Substitutions in an antibody Fv against a Fusarium exonuclease-domain protein

The starting design was an antibody Fv set against a 3'-5' exonuclease domain-containing protein from Fusarium. Its CDR-H1 and CDR-H3 lay along the target's Gly31–Gly34 loop and neighbouring strands, while CDR-H2 reached the helical residues Ser59, Phe62, Lys73, Leu76 and Glu77. VL contributed a salt bridge to target Arg32.

Target sequence: MISSLTVLKDFIDSIPADATLYLDLEGKSLGRNGTLTIVTILVHPIKVTRLIDVQTLGSAAFTTPGTNGKTIKAILEDPQISKCL

Starting design: VH: EVQLLESGGGLVQPGGSLRLTCATSGFTANFYMLSWVRQAPGKGLEWVSSYLNLMGSIYYADSVKGRFTISRDNSKSTLSLHMNSLRAEDSALYFCAKAASVSGLYFHIDSWGQGTLVTVSS VL: DIQMTQSPSTLSASVGDRVTITCRASQSISSYLAWYQQKPGKAPKLLIYTASNLESGVPSRFSGSGSGTEFTLTISSLQPDDFATYYCQHYYRPPYTFGQGTKVEIK

The predicted pose of the binder on its target:
Amino acid sequence: MISSLTVLKDFIDSIPADATLYLDLEGKSLGRNGTLTIVTILVHPIKVTRLIDVQTLGSAAFTTPGTNGKTIKAILEDPQISKCL
Amino acid sequence: EVQLLESGGGLVQPGGSLRLTCATSGFTANFYMLSWVRQAPGKGLEWVSSYLNLMGSIYYADSVKGRFTISRDNSKSTLSLHMNSLRAEDSALYFCAKAASVSGLYFHIDSWGQGTLVTVSS
Amino acid sequence: DIQMTQSPSTLSASVGDRVTITCRASQSISSYLAWYQQKPGKAPKLLIYTASNLESGVPSRFSGSGSGTEFTLTISSLQPDDFATYYCQHYYRPPYTFGQGTKVEIK
Repeated sequence: MISSLTVLKDFIDSIPADATLYLDLEGKSLGRNGTLTIVTILVHPIKVTRLIDVQTLGSAAFTTPGTNGKTIKAILEDPQISKCL
Repeated sequence: EVQLLESGGGLVQPGGSLRLTCATSGFTANFYMLSWVRQAPGKGLEWVSSYLNLMGSIYYADSVKGRFTISRDNSKSTLSLHMNSLRAEDSALYFCAKAASVSGLYFHIDSWGQGTLVTVSS
Repeated sequence: DIQMTQSPSTLSASVGDRVTITCRASQSISSYLAWYQQKPGKAPKLLIYTASNLESGVPSRFSGSGSGTEFTLTISSLQPDDFATYYCQHYYRPPYTFGQGTKVEIK
């Protein structure tokens, strides 16, 4: 479980440029009053799975840059990175 | 109860500017999208812009890119649309809308404001 | 961009009629389609989300179906309160376009 910005930055830096990401979004009562709590990312082909604690990190889970300026937001929005939701 | 209250509409000349504001209340969720949707008199609904909470993602319709700016101030519970270089075709009733996700990054509008009227004419 | 085309543009019907409105996407949107009802001078109201899920408080005479590129909204027995304009919207990816609308009128 990634619950600190330091560990998050290390994870972002570890994602290969040619990776395929498998994503799962989990929360309490998703829908009209939904709260997102966890984003699960499986990094293929290295078979690394990480759980990002959105409940603890809030918006910083998505906006915190790694060493090269990449954020989870940028990775999720980049059409050149293969993603499965 | 979710409430969305738009304000800031009015009469403006072509090339002018307006700032629309939507006061948002009654939802405690963190995973939602806020949108502006407009409707010209006697016409259909047109999506204008969206702001995705948490991620801060911002999207615009091609017809407004470079002229309109959406922003969210969570501390004041407001959504804003700054409209510059206004044209006659921007004349419409502008709705503030809140969208929810039941799965993934797919957000359907579940709540609408009453709209604020923008008229662009000389 | 994904275009949404509704048919018919206008529909005349009597109370008690079964009404079907079609929405077609220019490319697949999976099931990420919503239907809205709008009465004159009012804000739109959500009826159906994710193609077939009925929003809480919406009468059971409304139903939705479809996936991919073709979707339908059905009113099984039209009531006086149902004379309105209906819009589909996809939310698969930006831009989140609407259909042009279907006005349901009294015959």

Residues are numbered sequentially along each chain, not by an antibody scheme. Every structure and outcome here was computed from models of the interface, not measured. Each round altered the best design so far, called the parent.

Round 1 tried VH Met33→Gln, at a CDR-H1 position with no consistent target contact. The predicted effect was strongly negative. The variant could not be placed on the target with confidence, perhaps because methionine supported the binding loops from within. The starting design remained the parent.

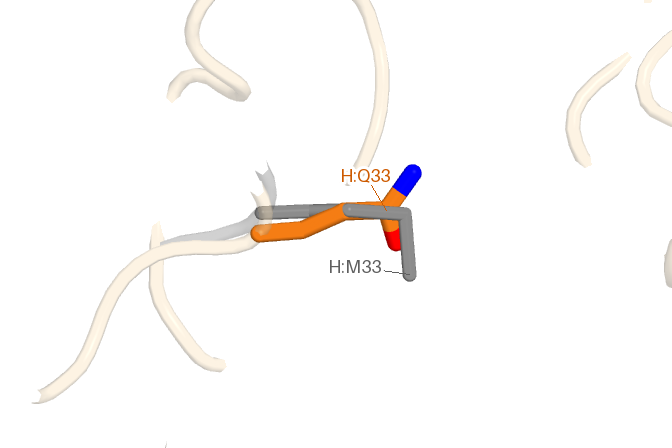
VH Met33→Gln laid onto the parent's pose, with no target residue near enough to draw; close-ups show old side chains in gray, new ones in orange and target residues in blue. Dashes in these pictures mark polar contacts in a single prediction; a bond that most other predictions lack is treated as absent in the text.

In round 2, VH Gly56→Gln replaced a CDR-H2 glycine whose backbone hydrogen-bonded to target Lys73. The variant scored above the parent and replaced it. That bond survived, and new ones joined the VH Leu54 backbone to target Ser59 and VH Tyr59 to target Glu77. Glutamine may have helped indirectly, by settling the loop.

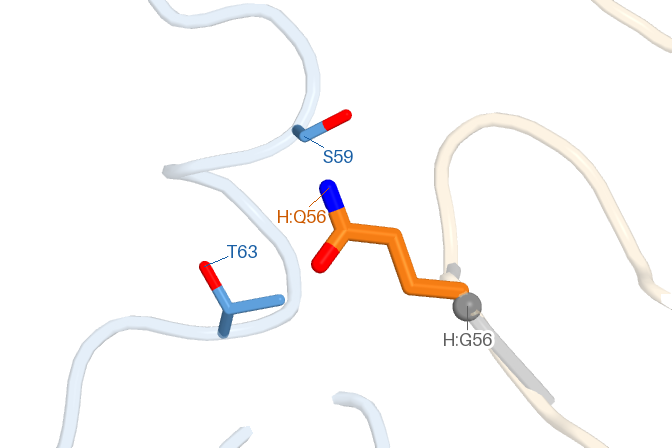
VH Gly56→Gln with target Ser59 and Thr63.

Round 3 combined VH Leu54→Ala/VH Ser111→Thr/VL Glu55→Asp. The leucine had packed against target Leu36, Gly58 and Phe62, while the serine and glutamate engaged target Arg32. The set was predicted to impair binding and was dropped. Aspartate kept the salt bridge, but alanine and threonine only grazed the target. Lost hydrophobic packing was a plausible cause, though not isolated here.

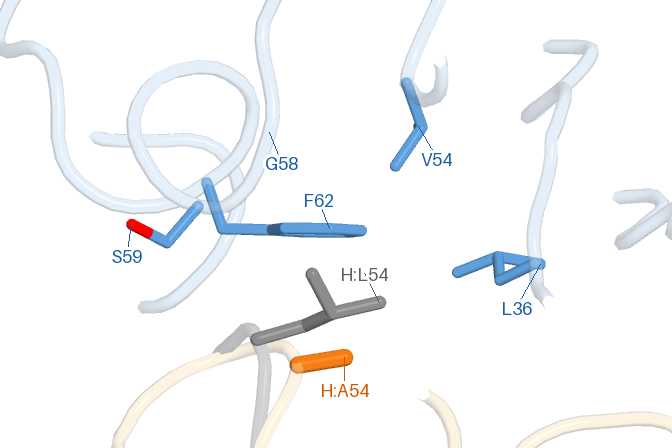
VH Leu54→Ala with target Leu36, Val54, Gly58, Ser59 and Phe62.

Round 4 made VH Ala29→Arg/Leu105→Phe/Ser111→Thr. The alanine had rested on target Asn33 and Gly34, the leucine had brushed target Leu25, and the serine had hydrogen-bonded to target Arg32. This variant scored below the parent and was set aside. Arginine bonded to the Asn33 backbone and phenylalanine packed on Leu25, but threonine lost Arg32 and VH Tyr59 let go of target Glu77. The losses may have outweighed the gains.

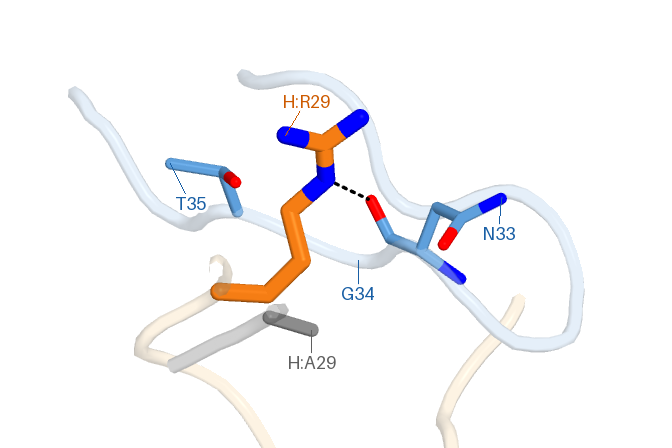
VH Ala29→Arg with target Asn33, Gly34 and Thr35.

Round 5 paired VH Ala29→Gly/Gln56→Leu, changing the alanine beside target Asn33 and Gly34 and the glutamine whose backbone held target Lys73. Predicted to be beneficial, the pair was carried forward. Leucine kept that bond and packed on target Ser59. Glycine made little contact, but nearby VH Thr28 gained a hydrogen bond to target Asn33. Added nonpolar surface, a more pliable CDR-H1, or both could have been responsible.

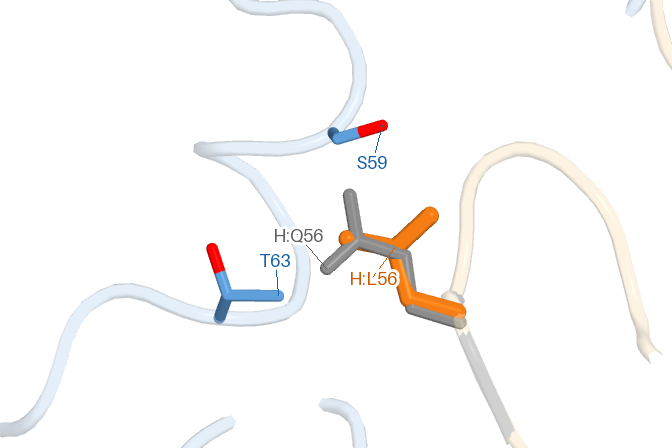
VH Gln56→Leu with target Ser59 and Thr63.

In round 6, VH Ser57→Asn/Tyr59→Lys replaced the CDR-H2 residues hydrogen-bonded to target Glu77. The pair was predicted to impair binding severely and was discarded. Asparagine hardly reached Glu77, lysine found no steady partner, and VH Leu54 and Met55 lost contacts too. Well-placed hydroxyls apparently served this carboxylate better than a flexible opposite charge.

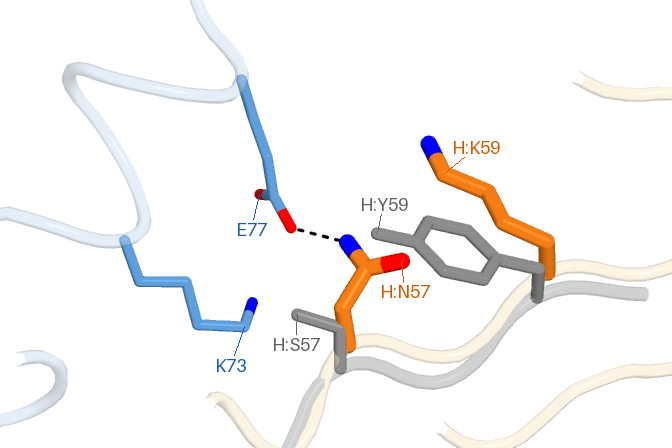
VH Ser57→Asn/Tyr59→Lys with target Lys73 and Glu77.

Round 7 tested VH Asn30→Ser/Lys98→Arg/Ser111→Thr. The asparagine had contacted target Gly34, Thr35 and the Leu36 backbone, and the other two had hydrogen-bonded to target Arg32. The predicted effect was negative, so the parent stayed. The shorter Ser30 missed Leu36, Thr111 barely met Arg32, and Arg98 kept its bond but brought like charges close together. Any of these could have contributed.

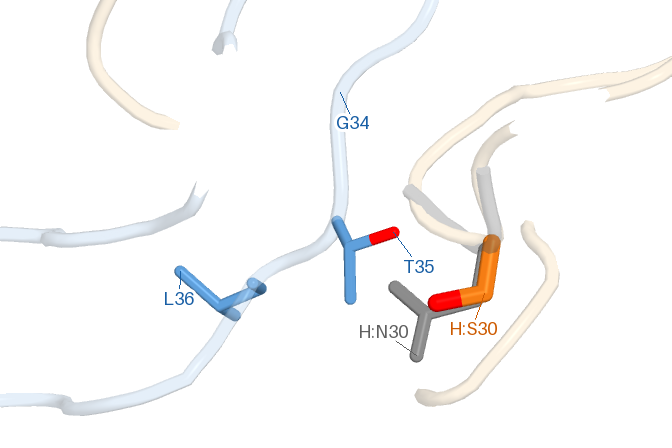
VH Asn30→Ser with target Gly34, Thr35 and Leu36.

Round 8 tried VH Thr28→Ile, removing the hydroxyl bonded to target Asn33. It was predicted to be neutral and was not adopted. Isoleucine packed against Asn33 instead, suggesting that either kind of contact would serve.

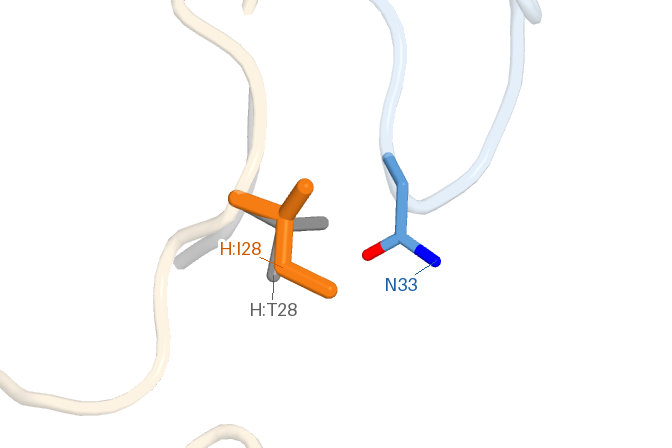
VH Thr28→Ile with target Asn33.

In round 9, VH Leu54→Ser altered the residue nestled among target Leu36, Val54, Gly58 and Phe62. The variant scored far below the parent, which was retained. Serine only skimmed Leu36, Ser59 and Phe62. A small polar side chain probably left this hydrophobic patch uncovered.

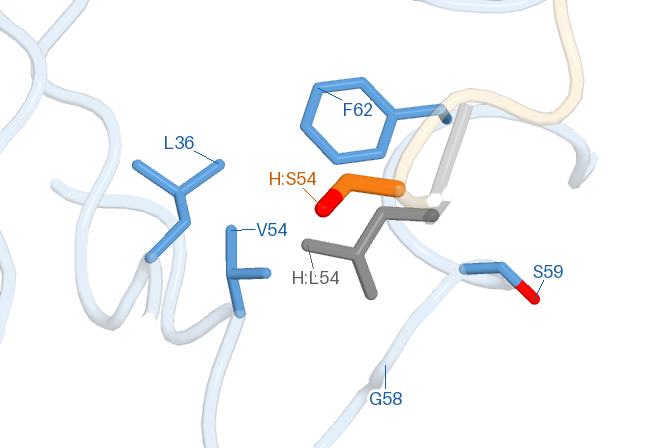
VH Leu54→Ser with target Leu36, Val54, Gly58, Ser59 and Phe62.

Round 10 made VH Ser101→Trp in CDR-H3, where serine had offered a backbone hydrogen bond to target Gly31. The substitution was predicted to improve binding and gave the next parent. Tryptophan preserved the bond and packed against target Leu25, Glu26, Gly27, Leu30, Gly34, Thr35 and Leu36. Its broad ring likely filled unused space, offsetting some lost contacts with target Arg32.

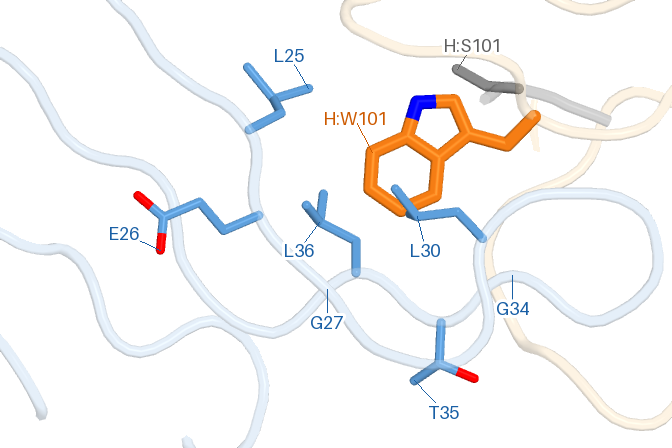
VH Ser101→Trp with target Leu25, Glu26, Gly27, Leu30, Gly34, Thr35 and Leu36.

Round 11 tried VH Phe31→Leu, replacing a ring that lay on target Leu25 and Leu36. Predicted to be deleterious, it was left behind. Leucine reached Leu36 but not Leu25, and VH Trp101 slipped from target Glu26 and Gly27. The larger ring seemed to cover the patch better and perhaps braced the tryptophan.

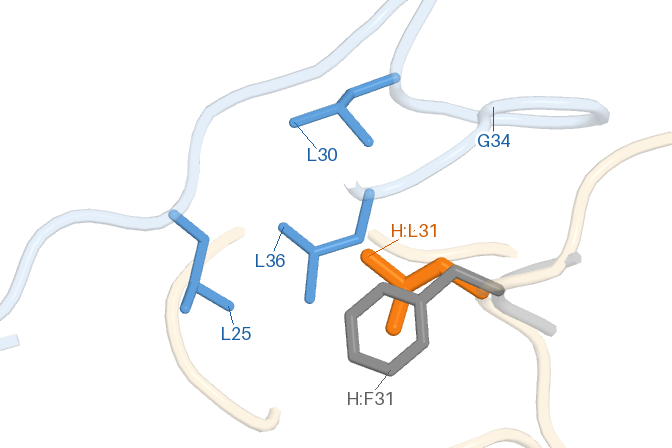
VH Phe31→Leu with target Leu25, Leu30, Gly34 and Leu36.

In round 12, VH Gly29→Arg changed a residue in light contact with target Asn33, Gly34 and Thr35. It scored below the parent and was not kept. Arginine again bonded to the Asn33 backbone, but VH Thr28 lost its bond to Asn33, and VH Asn30 and Phe31 lost their backbone bonds to Gly34. A long side chain may have crowded the loop.

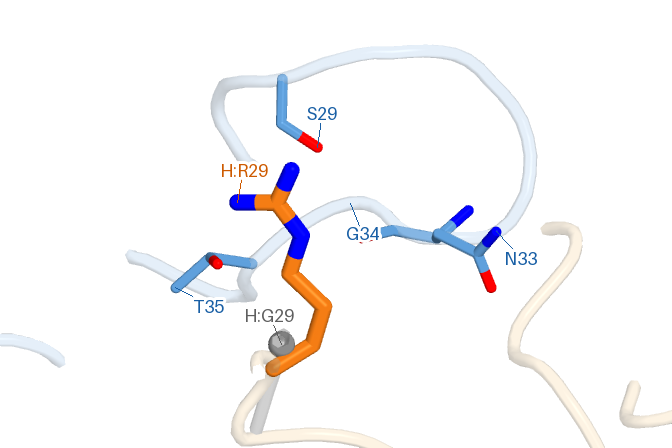
VH Gly29→Arg with target Ser29, Asn33, Gly34 and Thr35.

Round 13 tested VH Leu54→Asp, at the leucine packed on target Leu36, Gly58 and Phe62. The predicted effect was strongly negative, and the parent stood. Aspartate hydrogen-bonded to target Ser59, but the packing vanished and VH Met55 and Leu56 also lost contacts. Together with alanine and serine, this pointed to a need for hydrophobic bulk.

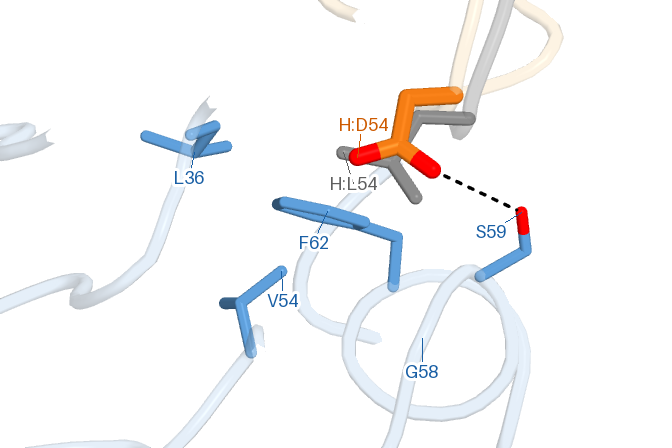
VH Leu54→Asp with target Leu36, Val54, Gly58, Ser59 and Phe62.

Round 14 made VH Asp110→Glu, lengthening an acid salt-bridged to target Arg32. The variant scored about level with the parent and did not displace it. Glutamate merely packed against Arg32, so this particular bridge appeared dispensable.

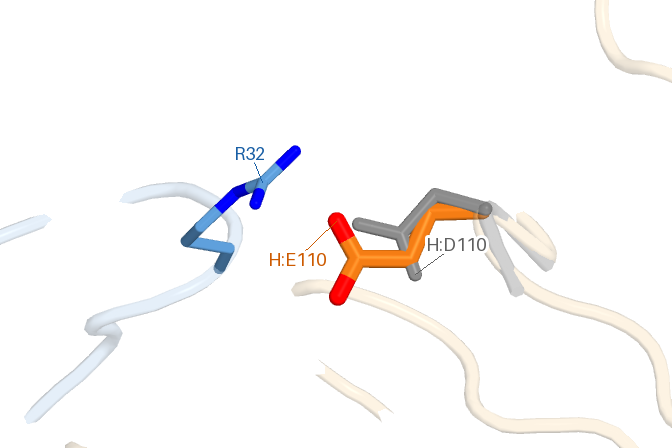
VH Asp110→Glu with target Arg32.

Round 15 paired VH Gly29→Ser/Ser111→Thr. By then both old residues touched the target only lightly, the glycine at Asn33 through Thr35 and the serine at Arg32. The pair was predicted to be neutral, leaving the parent unchanged. Thr111 made no steady contact. Ser29 packed on Asn33 and bonded to the Gly34 backbone, possibly compensating for the Gly34 bonds that VH Asn30 and Phe31 lost.

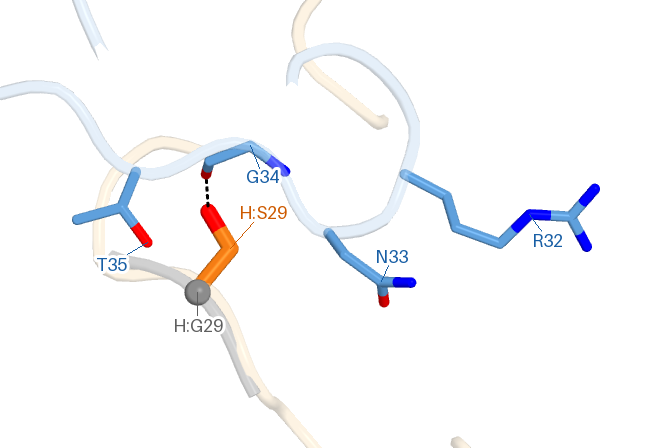
VH Gly29→Ser with target Arg32, Asn33, Gly34 and Thr35.

Round 16 combined VH Leu52→Asn/Asn53→His/Gly104→Lys. Neither CDR-H2 residue had a steady target contact, and the CDR-H3 glycine just brushed target Leu25. The set was predicted to improve binding and was adopted. Lysine packed on target Leu85, histidine grazed target Ser59, and Asn52 stayed out of contact. VH Leu105 gained packing on Leu25, while VH Leu56 lost its bond to target Lys73. Extra CDR-H3 packing may have helped, but no substitution could be credited alone.

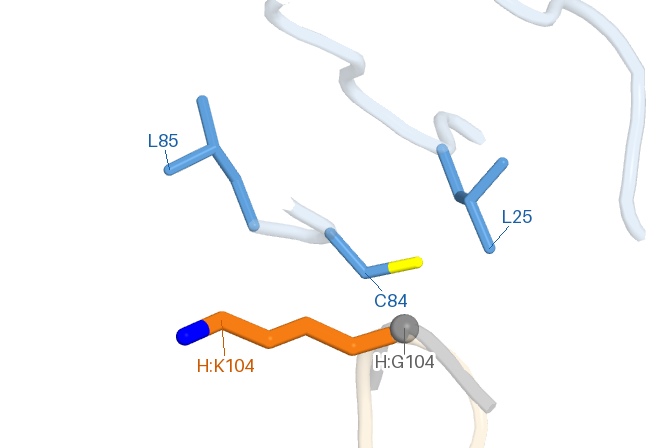
VH Gly104→Lys with target Leu25, Cys84 and Leu85.

That variant was the best overall, scoring far above the start with a confidently predicted interface. It carried VH Ala29→Gly/Leu52→Asn/Asn53→His/Gly56→Leu/Ser101→Trp/Gly104→Lys, with VL unchanged.

Final design: VH: EVQLLESGGGLVQPGGSLRLTCATSGFTGNFYMLSWVRQAPGKGLEWVSSYNHLMLSIYYADSVKGRFTISRDNSKSTLSLHMNSLRAEDSALYFCAKAAWVSKLYFHIDSWGQGTLVTVSS VL: DIQMTQSPSTLSASVGDRVTITCRASQSISSYLAWYQQKPGKAPKLLIYTASNLESGVPSRFSGSGSGTEFTLTISSLQPDDFATYYCQHYYRPPYTFGQGTKVEIK

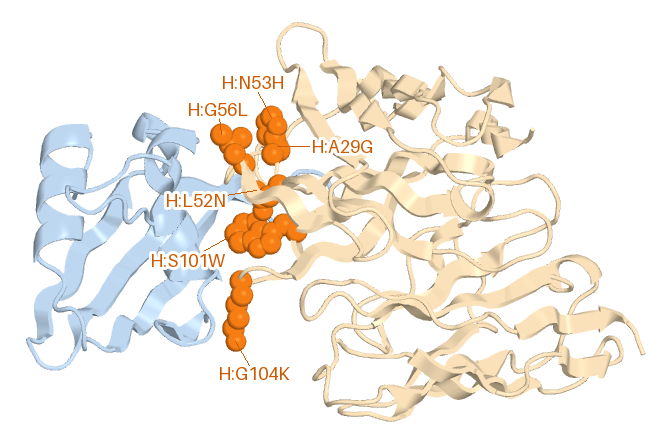
The final complex, with the target in pale blue, the binder in pale orange and side chains that differ from the start as orange spheres.

For this target, the predictions favor generous hydrophobic coverage: leucine at VH 54 against target Leu36 and Phe62, phenylalanine at VH 31 against target Leu25 and Leu36, and tryptophan at VH 101 beside target Leu30. They also favor the hydroxyls of VH Ser57 and Tyr59, as a pair, facing target Glu77, a small residue at VH 29, and a side chain larger than glycine at VH 56. VH Asn30 along the target's Gly34–Leu36 stretch, and VH Lys98 and VL Glu55 at target Arg32, stayed in the best design, though none was tested alone. VH 28 and 110 tolerated the substitutions tried. The predictions weigh against small or charged residues at VH 54, arginine at VH 29, and glutamine in place of VH Met33, even though that methionine made no steady contact with the target.